# Engineering a minibinder against a DUF3303 protein

The target is a DUF3303 domain-containing protein from Cytophagales. Its binding site consists mainly of helical segments near the C-terminus, together with neighboring strands and loops.

Target sequence: MESADETRRTLTAFNQLPPPAQLTCVWEQGYYLAARPDGAAGLVRIYQVGAFFVEIHFPASSDFVVLRAFRDPMHLQPYLDQIDIQSSLGD

Starting binder, 73 residues: MLEEVKKNKSAWFLYKHVRRKFPQFSEEQVVEATYEAFRKAGYLGPSQSDYFYSFAQIVYLLYEIVKYLKENQ

Co-folded model of the target and the binder:
């Protein structure tokens, strides 16, 4: 299954994909947004895939895994915490 | 205004975020700022309660909320 047929940007369709196809979808259709630390040696990257977000865990020495796919903004909190909105306003 | 902000998941999320980051502003001030930012963007109403916002849109709305608070304190 190639990502072209699965690029409808629906969370339901994405969740039905097997893990390798989920990663392919993110690599082909995702827009990288930010990263956060995950322990001493790993990190989590968040991508926007059309109408939803996908977090991928990048451990130091093993396969990448999808941690979660979501639309609920509650999971954006760690990434918003990285933004210095006061600097953006030009204080 | 509070009920409209609570019904919209993104507005309520940003309201809480702003309350945590800018504790100097009261609940009433942050409700008003959040309401106005979402109203001006056209994102308030029954059909908007589960509407998806891109990350860029969320950041823009956050910027507008904080701008409102600084301009109207």
């Amino acid at each position: 299954m190639e990502s072209a047929d699965e690029t409808r940007r629906t969370l339901t369709a994405f969740n039905q994909l097997p893990p390798p196809a989920q990663l392919t979808c993110v690599w082909e259709q995702g827009y990288y947004l930010a990263a956060r630390p995950d322990g001493a040696a790993g990190l989590v990257r968040i991508y926007q895939v059309g109408a939803f977000f996908v977090e991928i865990h990048f451990p130091a020495s093993s396969d990448f895994v999808v941690l979660r796919a979501f639309r609920d903004p509650m999971h954006l909190q760690p990434y918003l915490d990285q933004i210095d909105i006061q600097s953006s306003l030009g204080d | 205004m509070l009920e409209e902000v609570k019904k919209n998941k993104s507005a309520w999320f940003l309201y809480k975020h702003v309350r945590r980051k800018f504790p100097q502003f009261s609940e009433e001030q942050v409700v008003e700022a959040t309401y106005e930012a979402f109203r001006k963007a056209g994102y308030l109403g029954p059909s908007q309660s589960d509407y998806f916002y891109s990350f860029a849109q969320i950041v823009y709305l956050l910027y507008e909320i904080v701008k409102y608070l600084k301009e109207n304190q």

In the starting design, binder helix 2 lies along target P73, M74, L76, Q77 and L80. Binder helix 4 covers a largely hydrophobic surface running from target L33 and F53 to I83, I85 and L89. All structures and binding outcomes here are computed, not measured. Each trial is compared with the parent, the best design up to that point.

## Trial 1: F52M

F52M is predicted to be neutral, and the parent stays. In this binder loop, phenylalanine only grazes target A51, and methionine finds no lasting partner. With the ring so little engaged in this model, there seems to be little to lose.

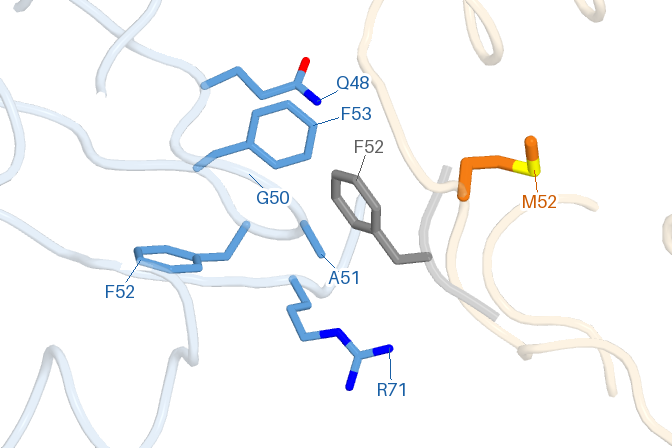
Binder edit F52M, with the old side chain in gray, the new one in orange and target residues, including Q48, A51, F52 and R71, in blue. Here and below, any dashes link polar atoms that lie close in one sampled model; the text counts only contacts that most of the models share.

## Trial 2: D50A

D50A leaves the modelled interaction essentially unchanged and is not kept. Neither aspartate nor alanine at this binder loop position makes a persistent contact with the target, so the negative charge appears dispensable in this parent.

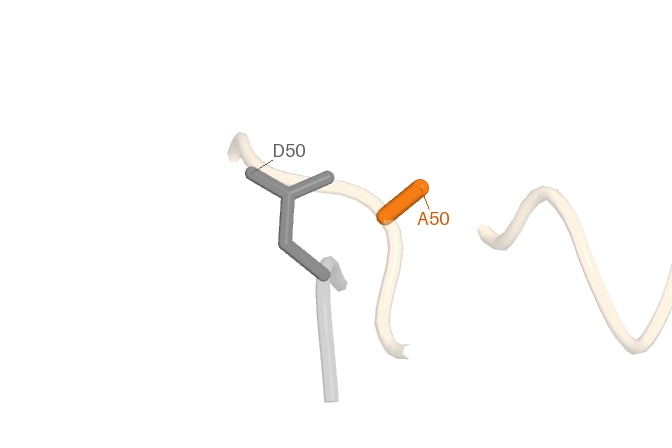
Binder edit D50A, with no target residue close enough to be drawn.

## Trial 3: F52N and V59A

Together, F52N and V59A are predicted to be strongly deleterious. In the parent, binder F52 brushes target A51, and V59 on helix 4 rests against target I83. The variant cannot be placed reliably on the target. Both edits remove hydrophobic surface, a plausible cause, but their effects cannot be separated.

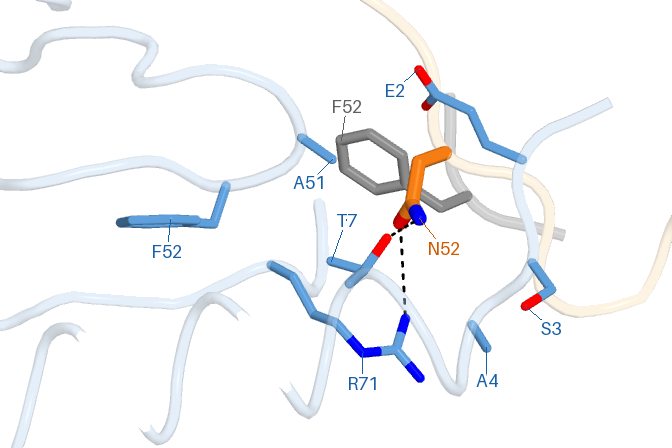
Binder edit F52N, shown with target residues including T7, A51, F52 and R71.

## Trial 4: L14K and F52A

With L14K and F52A, the modelled interaction gets weaker. Binder L14, on helix 2, originally lies at the edge of target L80, and binder F52 at the edge of target A51. The variant's binding geometry is uncertain. Either a new charge near a hydrophobic surface or the loss of the ring could be responsible.

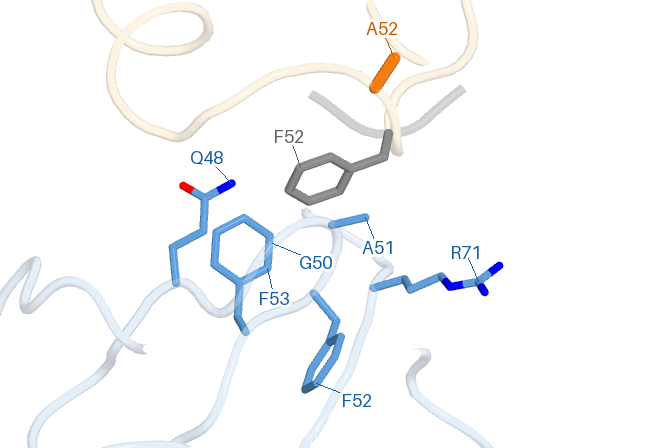
Binder edit F52A, shown with target residues including Q48, A51, F52 and F53.

## Trial 5: D50L and L62E

The pair D50L and L62E is predicted to be deleterious. Binder D50 has no stable partner in the parent, whereas L62 on helix 4 sits against target I85. Burying a carboxylate beside isoleucine is generally costly, which makes L62E the likelier cause, but the edit is not isolated and the variant has no dependable bound model.

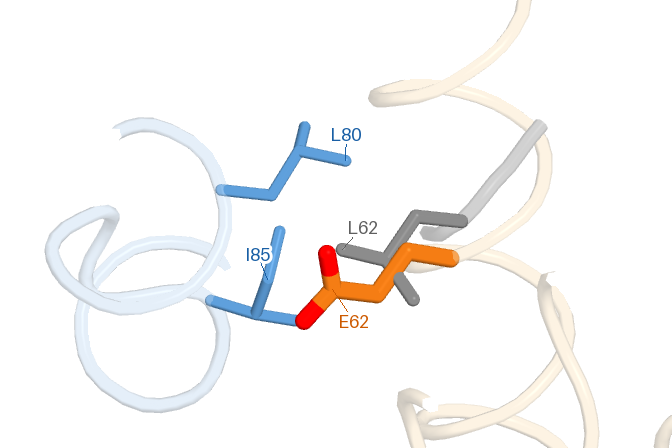
Binder edit L62E, shown with target L80 and I85.

## Trial 6: S10A

S10A is predicted to be beneficial, and the variant becomes the parent. Serine and alanine on binder helix 2 both touch target P73 only lightly. The differences lie elsewhere: binder F52 gains contacts with target Q48 and R71, while binder F55 loses a backbone hydrogen bond to target Q48. Alanine favors helices more than serine does, so it may steady helix 2 and adjust how the binder sits.

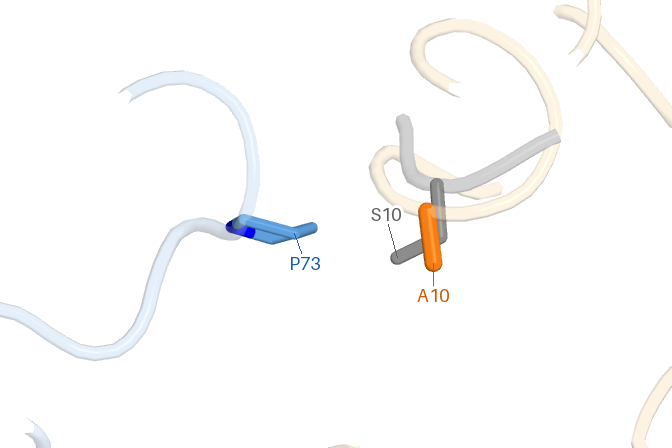
Binder edit S10A, shown with target P73.

## Trial 7: D50P and F52D

D50P with F52D makes the modelled interaction much weaker. In the new parent, binder D50 forms a backbone hydrogen bond to target R71, and binder F52 nestles among target Q48, A51, F52, F53 and R71. No reliable placement emerges for the variant. Proline may distort the loop, and aspartate cannot supply the ring's nonpolar surface.

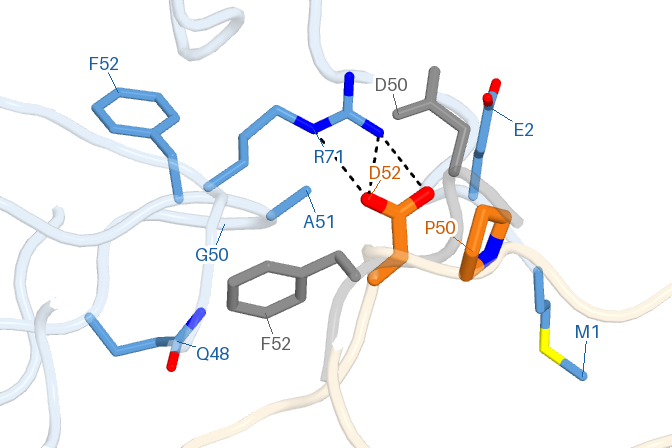
Binder edits F52D and D50P, shown with target residues including Q48, A51, F52 and R71.

## Trial 8: F52Y

F52Y is predicted to be strongly deleterious. The binder's tyrosine still meets target A51, F52 and F53 and forms a hydrogen bond to the A51 backbone, but it loses target Q48 and R71. A salt bridge from binder K21 to target D81 also disappears. Accommodating the hydroxyl probably shifts the ring, at a cost the new bond does not repay.

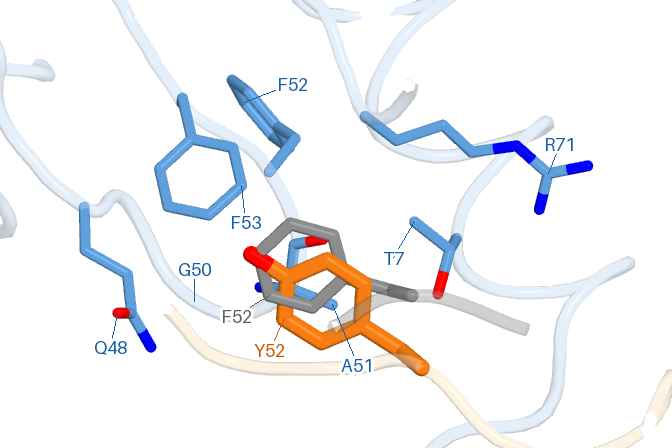
Binder edit F52Y, shown with target residues including Q48, A51, F53 and R71.

## Trial 9: F52D

With F52D alone, the modelled interaction gets weaker. The binder trades its aromatic packing for a salt bridge to target R71 and a hydrogen bond to target T7. Binder Y51 and Q57 reach target M1, while binder D50 and Y63 lose target R71 and I85, respectively. The new contacts apparently cannot replace the old. The penalty is smaller than in trial 7, suggesting that D50P adds a cost there.

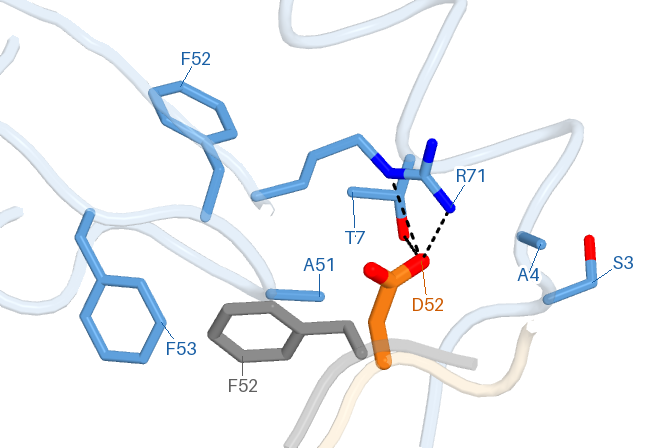
Binder edit F52D, shown with target residues including T7, A51, F53 and R71.

## Trial 10: D50L and Y63F

Combining D50L and Y63F is predicted to be strongly deleterious. Binder L50 only skims target R71, without the parent's backbone hydrogen bond. On binder helix 4, the ring at position 63 moves from target I85 and L89 to I83 and S88. Either change could matter, and added hydrophobicity evidently does not guarantee a better prediction.

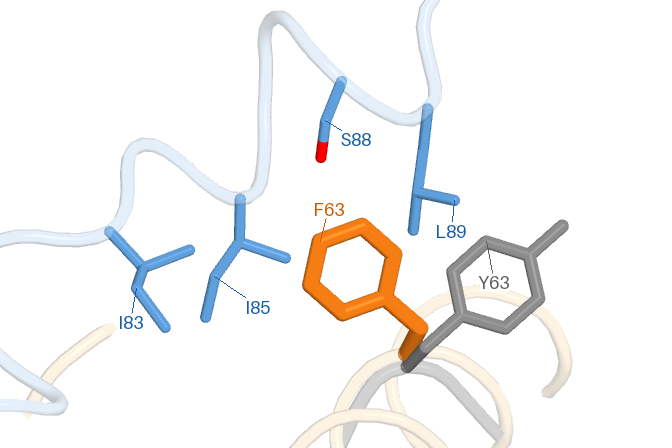
Binder edit Y63F, shown with target I83, I85, S88 and L89.

## Trial 11: F22D

F22D is predicted to be neutral and is not carried forward. The binder's loop phenylalanine lies against target I85 and Q86, whereas aspartate scarcely reaches Q86. The salt bridge between binder K21 and target D81 is also lost. These contacts seem to contribute little here, so losing that bridge is unlikely to explain trial 8 by itself.

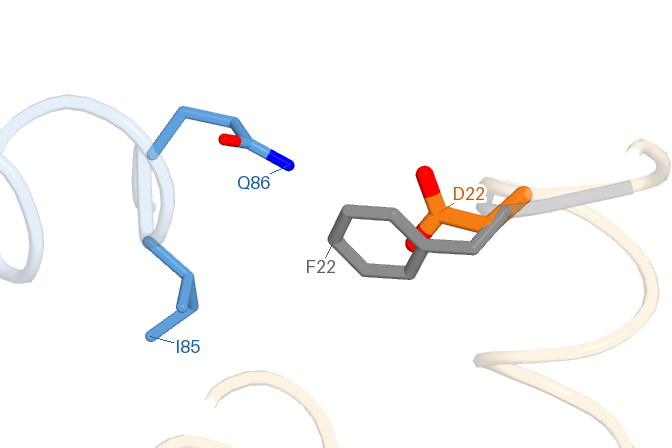
Binder edit F22D, shown with target I85 and Q86.

## Trial 12: K9Q

After K9Q, the modelled interaction is about as strong as before, and the parent stays. Lysine on binder helix 2 forms a salt bridge with target D72; glutamine makes only glancing contact with target D72 and P73. Surface ion pairs often yield little because water competes for both charges, which may apply here.

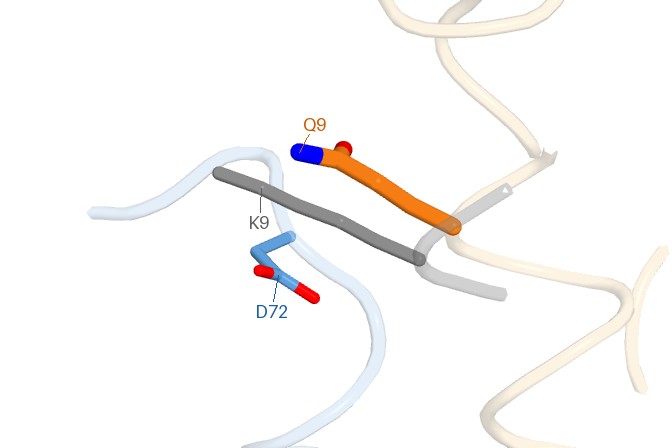
Binder edit K9Q, shown with target D72.

## Trial 13: F52N and L62P

The modelled interaction gets much weaker with F52N and L62P. Binder N52 holds none of the ring's contacts. Binder P62 still touches target I85, but proline tends to disrupt helices. The interface also rearranges: despite some new contacts, binder F13, K21 and D50 lose their links to target L76, D81 and R71, respectively. Lost loop packing and a strained helix 4 may both contribute.

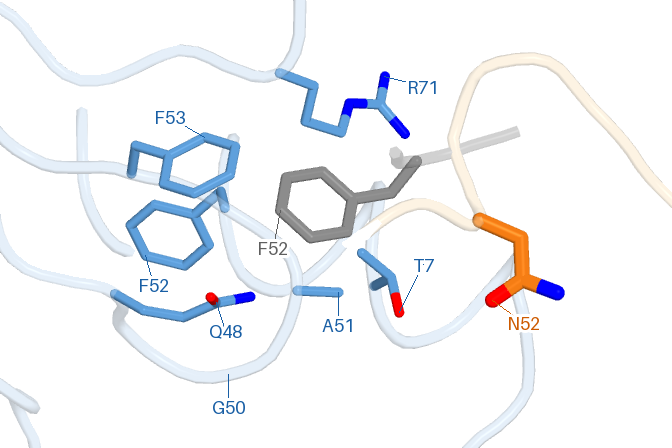
Binder edit F52N, shown with target residues including Q48, A51, F53 and R71.

## Trial 14: Y51R

Y51R makes the modelled interaction stronger and joins S10A in the parent. Tyrosine and arginine in this binder loop both make only marginal contact with target R71, and binder Y63 loses its contact with target I85. The contacts do not explain the gain.

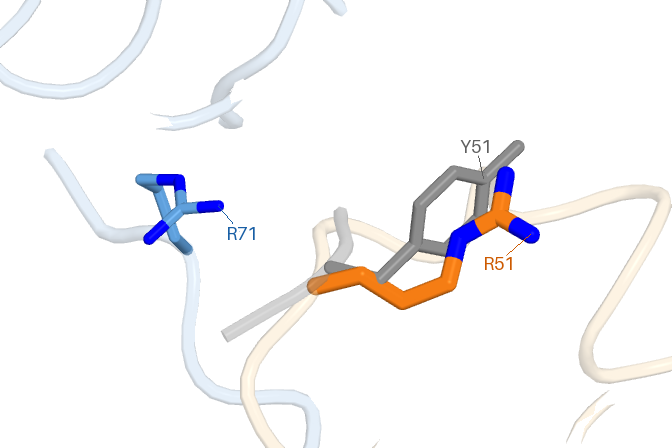
Binder edit Y51R, shown with target R71.

## Trial 15: F52Y

On the parent carrying Y51R, F52Y is again predicted to be strongly deleterious. The binder's tyrosine now forms a hydrogen bond to target Q48 and remains against target A51, F52 and F53, but loses the packing with target Q48 and R71. A different hydrogen bond with the same outcome supports the inference that the hydroxyl spoils the ring's fit.

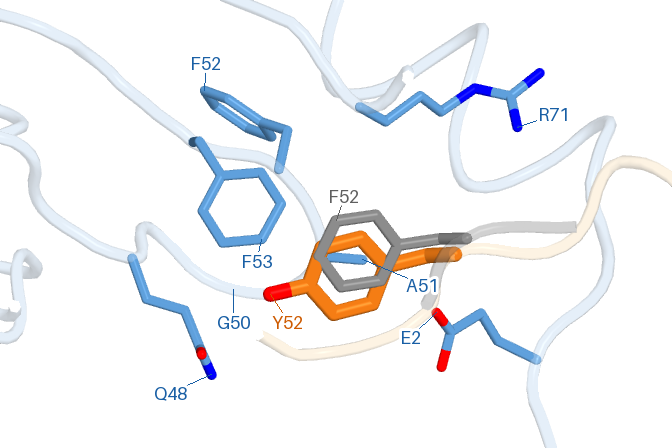
Binder edit F52Y, shown with target residues including Q48, A51, F52 and R71.

## Trial 16: F22L and Y53W

F22L and Y53W together are predicted to be beneficial, and both enter the parent. Binder F22 contacts only target Q86 beforehand, whereas L22 reaches target I85, Q86 and L89. Binder Y53 grazes target F53, whereas the larger W53 rests on target P73.

Binder H17 also trades its hydrogen bond to target Q77 for contact with target D81, binder K21 meets target I85, and binder Q24 forms a hydrogen bond to target Q86. Better nonpolar coverage by both loops is a plausible reason, though neither edit can be credited alone.

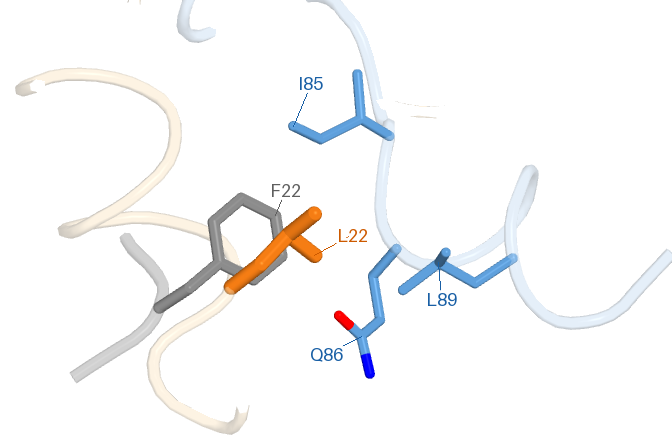
Binder edit F22L, shown with target I85, Q86 and L89.

## Trial 17: Q24G

Q24G is predicted to be neutral, so the parent keeps its glutamine. Glycine in this binder loop gives up the hydrogen bond to target Q86 and makes no lasting replacement. That bond is therefore unlikely to account for the gain in trial 16.

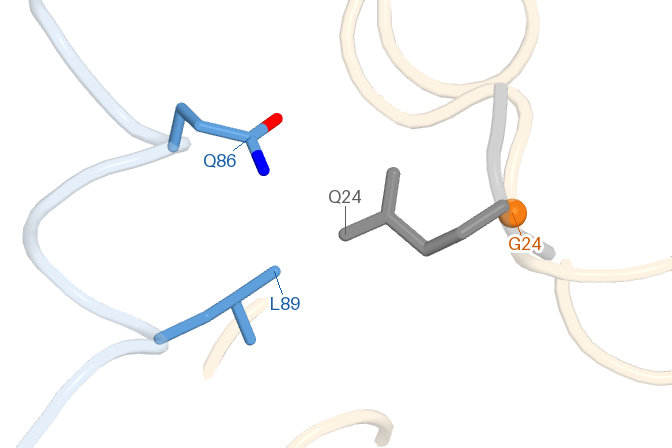
Binder edit Q24G, shown with target Q86 and L89.

## Trial 18: V18T

V18T makes no appreciable difference to the modelled interaction and is not kept. Neither residue on binder helix 2 engages the target steadily. The adjacent binder H17 regains its hydrogen bond to target Q77 and leaves target D81, suggesting that its two arrangements are of similar value.

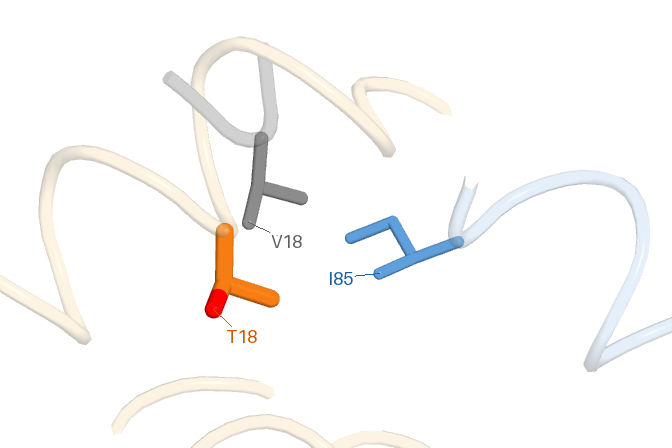
Binder edit V18T, shown with target I85.

## Trial 19: F13H and F52W

F13H with F52W is predicted to be strongly deleterious. On binder helix 2, histidine forms a hydrogen bond to the backbone of target P73 but loses phenylalanine's contacts with target L76 and L80. Binder W52 retains only target A51. Binder F55 regains its backbone hydrogen bond to target Q48 but leaves target L80. Histidine may be too polar for the leucines and tryptophan too bulky for its site, but the effects are not separated.

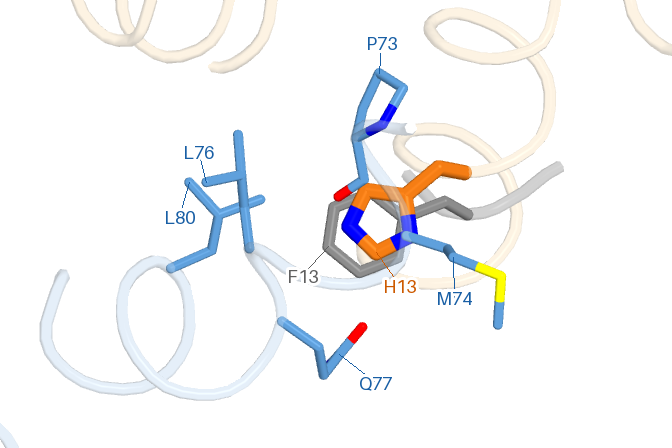
Binder edit F13H, shown with target P73, M74, L76, Q77 and L80.

## What the target wants from a binder

The best design is the variant from trial 16, carrying S10A, F22L, Y51R and Y53W. Its predicted interaction is much stronger than that of the starting design, and its interface is modelled with confidence.

Final sequence: MLEEVKKNKAAWFLYKHVRRKLPQFSEEQVVEATYEAFRKAGYLGPSQSDRFWSFAQIVYLLYEIVKYLKENQ

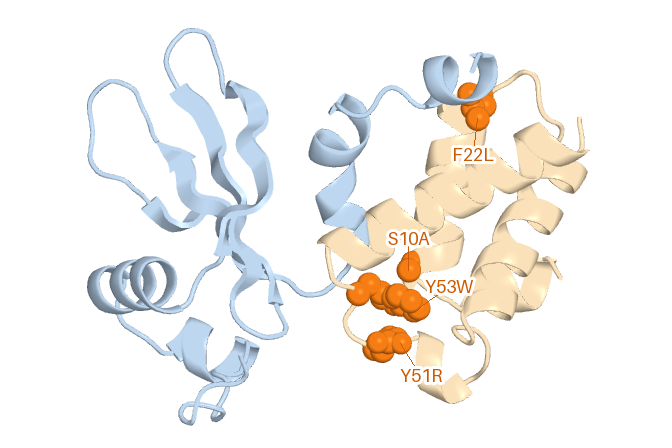
The whole final complex, with the target in pale blue, the binder in pale orange and the side chains that differ from the start as orange spheres.

The predictions favor well-fitted hydrophobic side chains along the target's helical surface. Binder F13 covers target P73, M74, L76, Q77 and L80, while binder F55 meets target L33, L76, Y79 and L80. Binder I58, V59, L62, Y63 and V66 extend this strip to target I83, I85 and L89. Edits at binder positions 13, 59, 62 and 63 occur only in pairs, all predicted to be deleterious, so avoiding smaller, polar or helix-breaking replacements there is a cautious inference.

The clearest preference is for phenylalanine at binder position 52, seated among target Q48, A51, F52, F53 and R71. Tyrosine and aspartate each weaken the modelled interaction despite adding polar bonds. Methionine is predicted to be neutral, but is tested only in a parent where that position is hardly engaged.

Around this core, the predictions favor alanine at binder position 10, arginine at 51, and leucine at 22 together with tryptophan at 53. The polar contacts of binder K9 and Q24 can each be removed with little predicted effect. Above all, the predictions favor preserving close nonpolar packing over exchanging it for a hydrogen bond or salt bridge.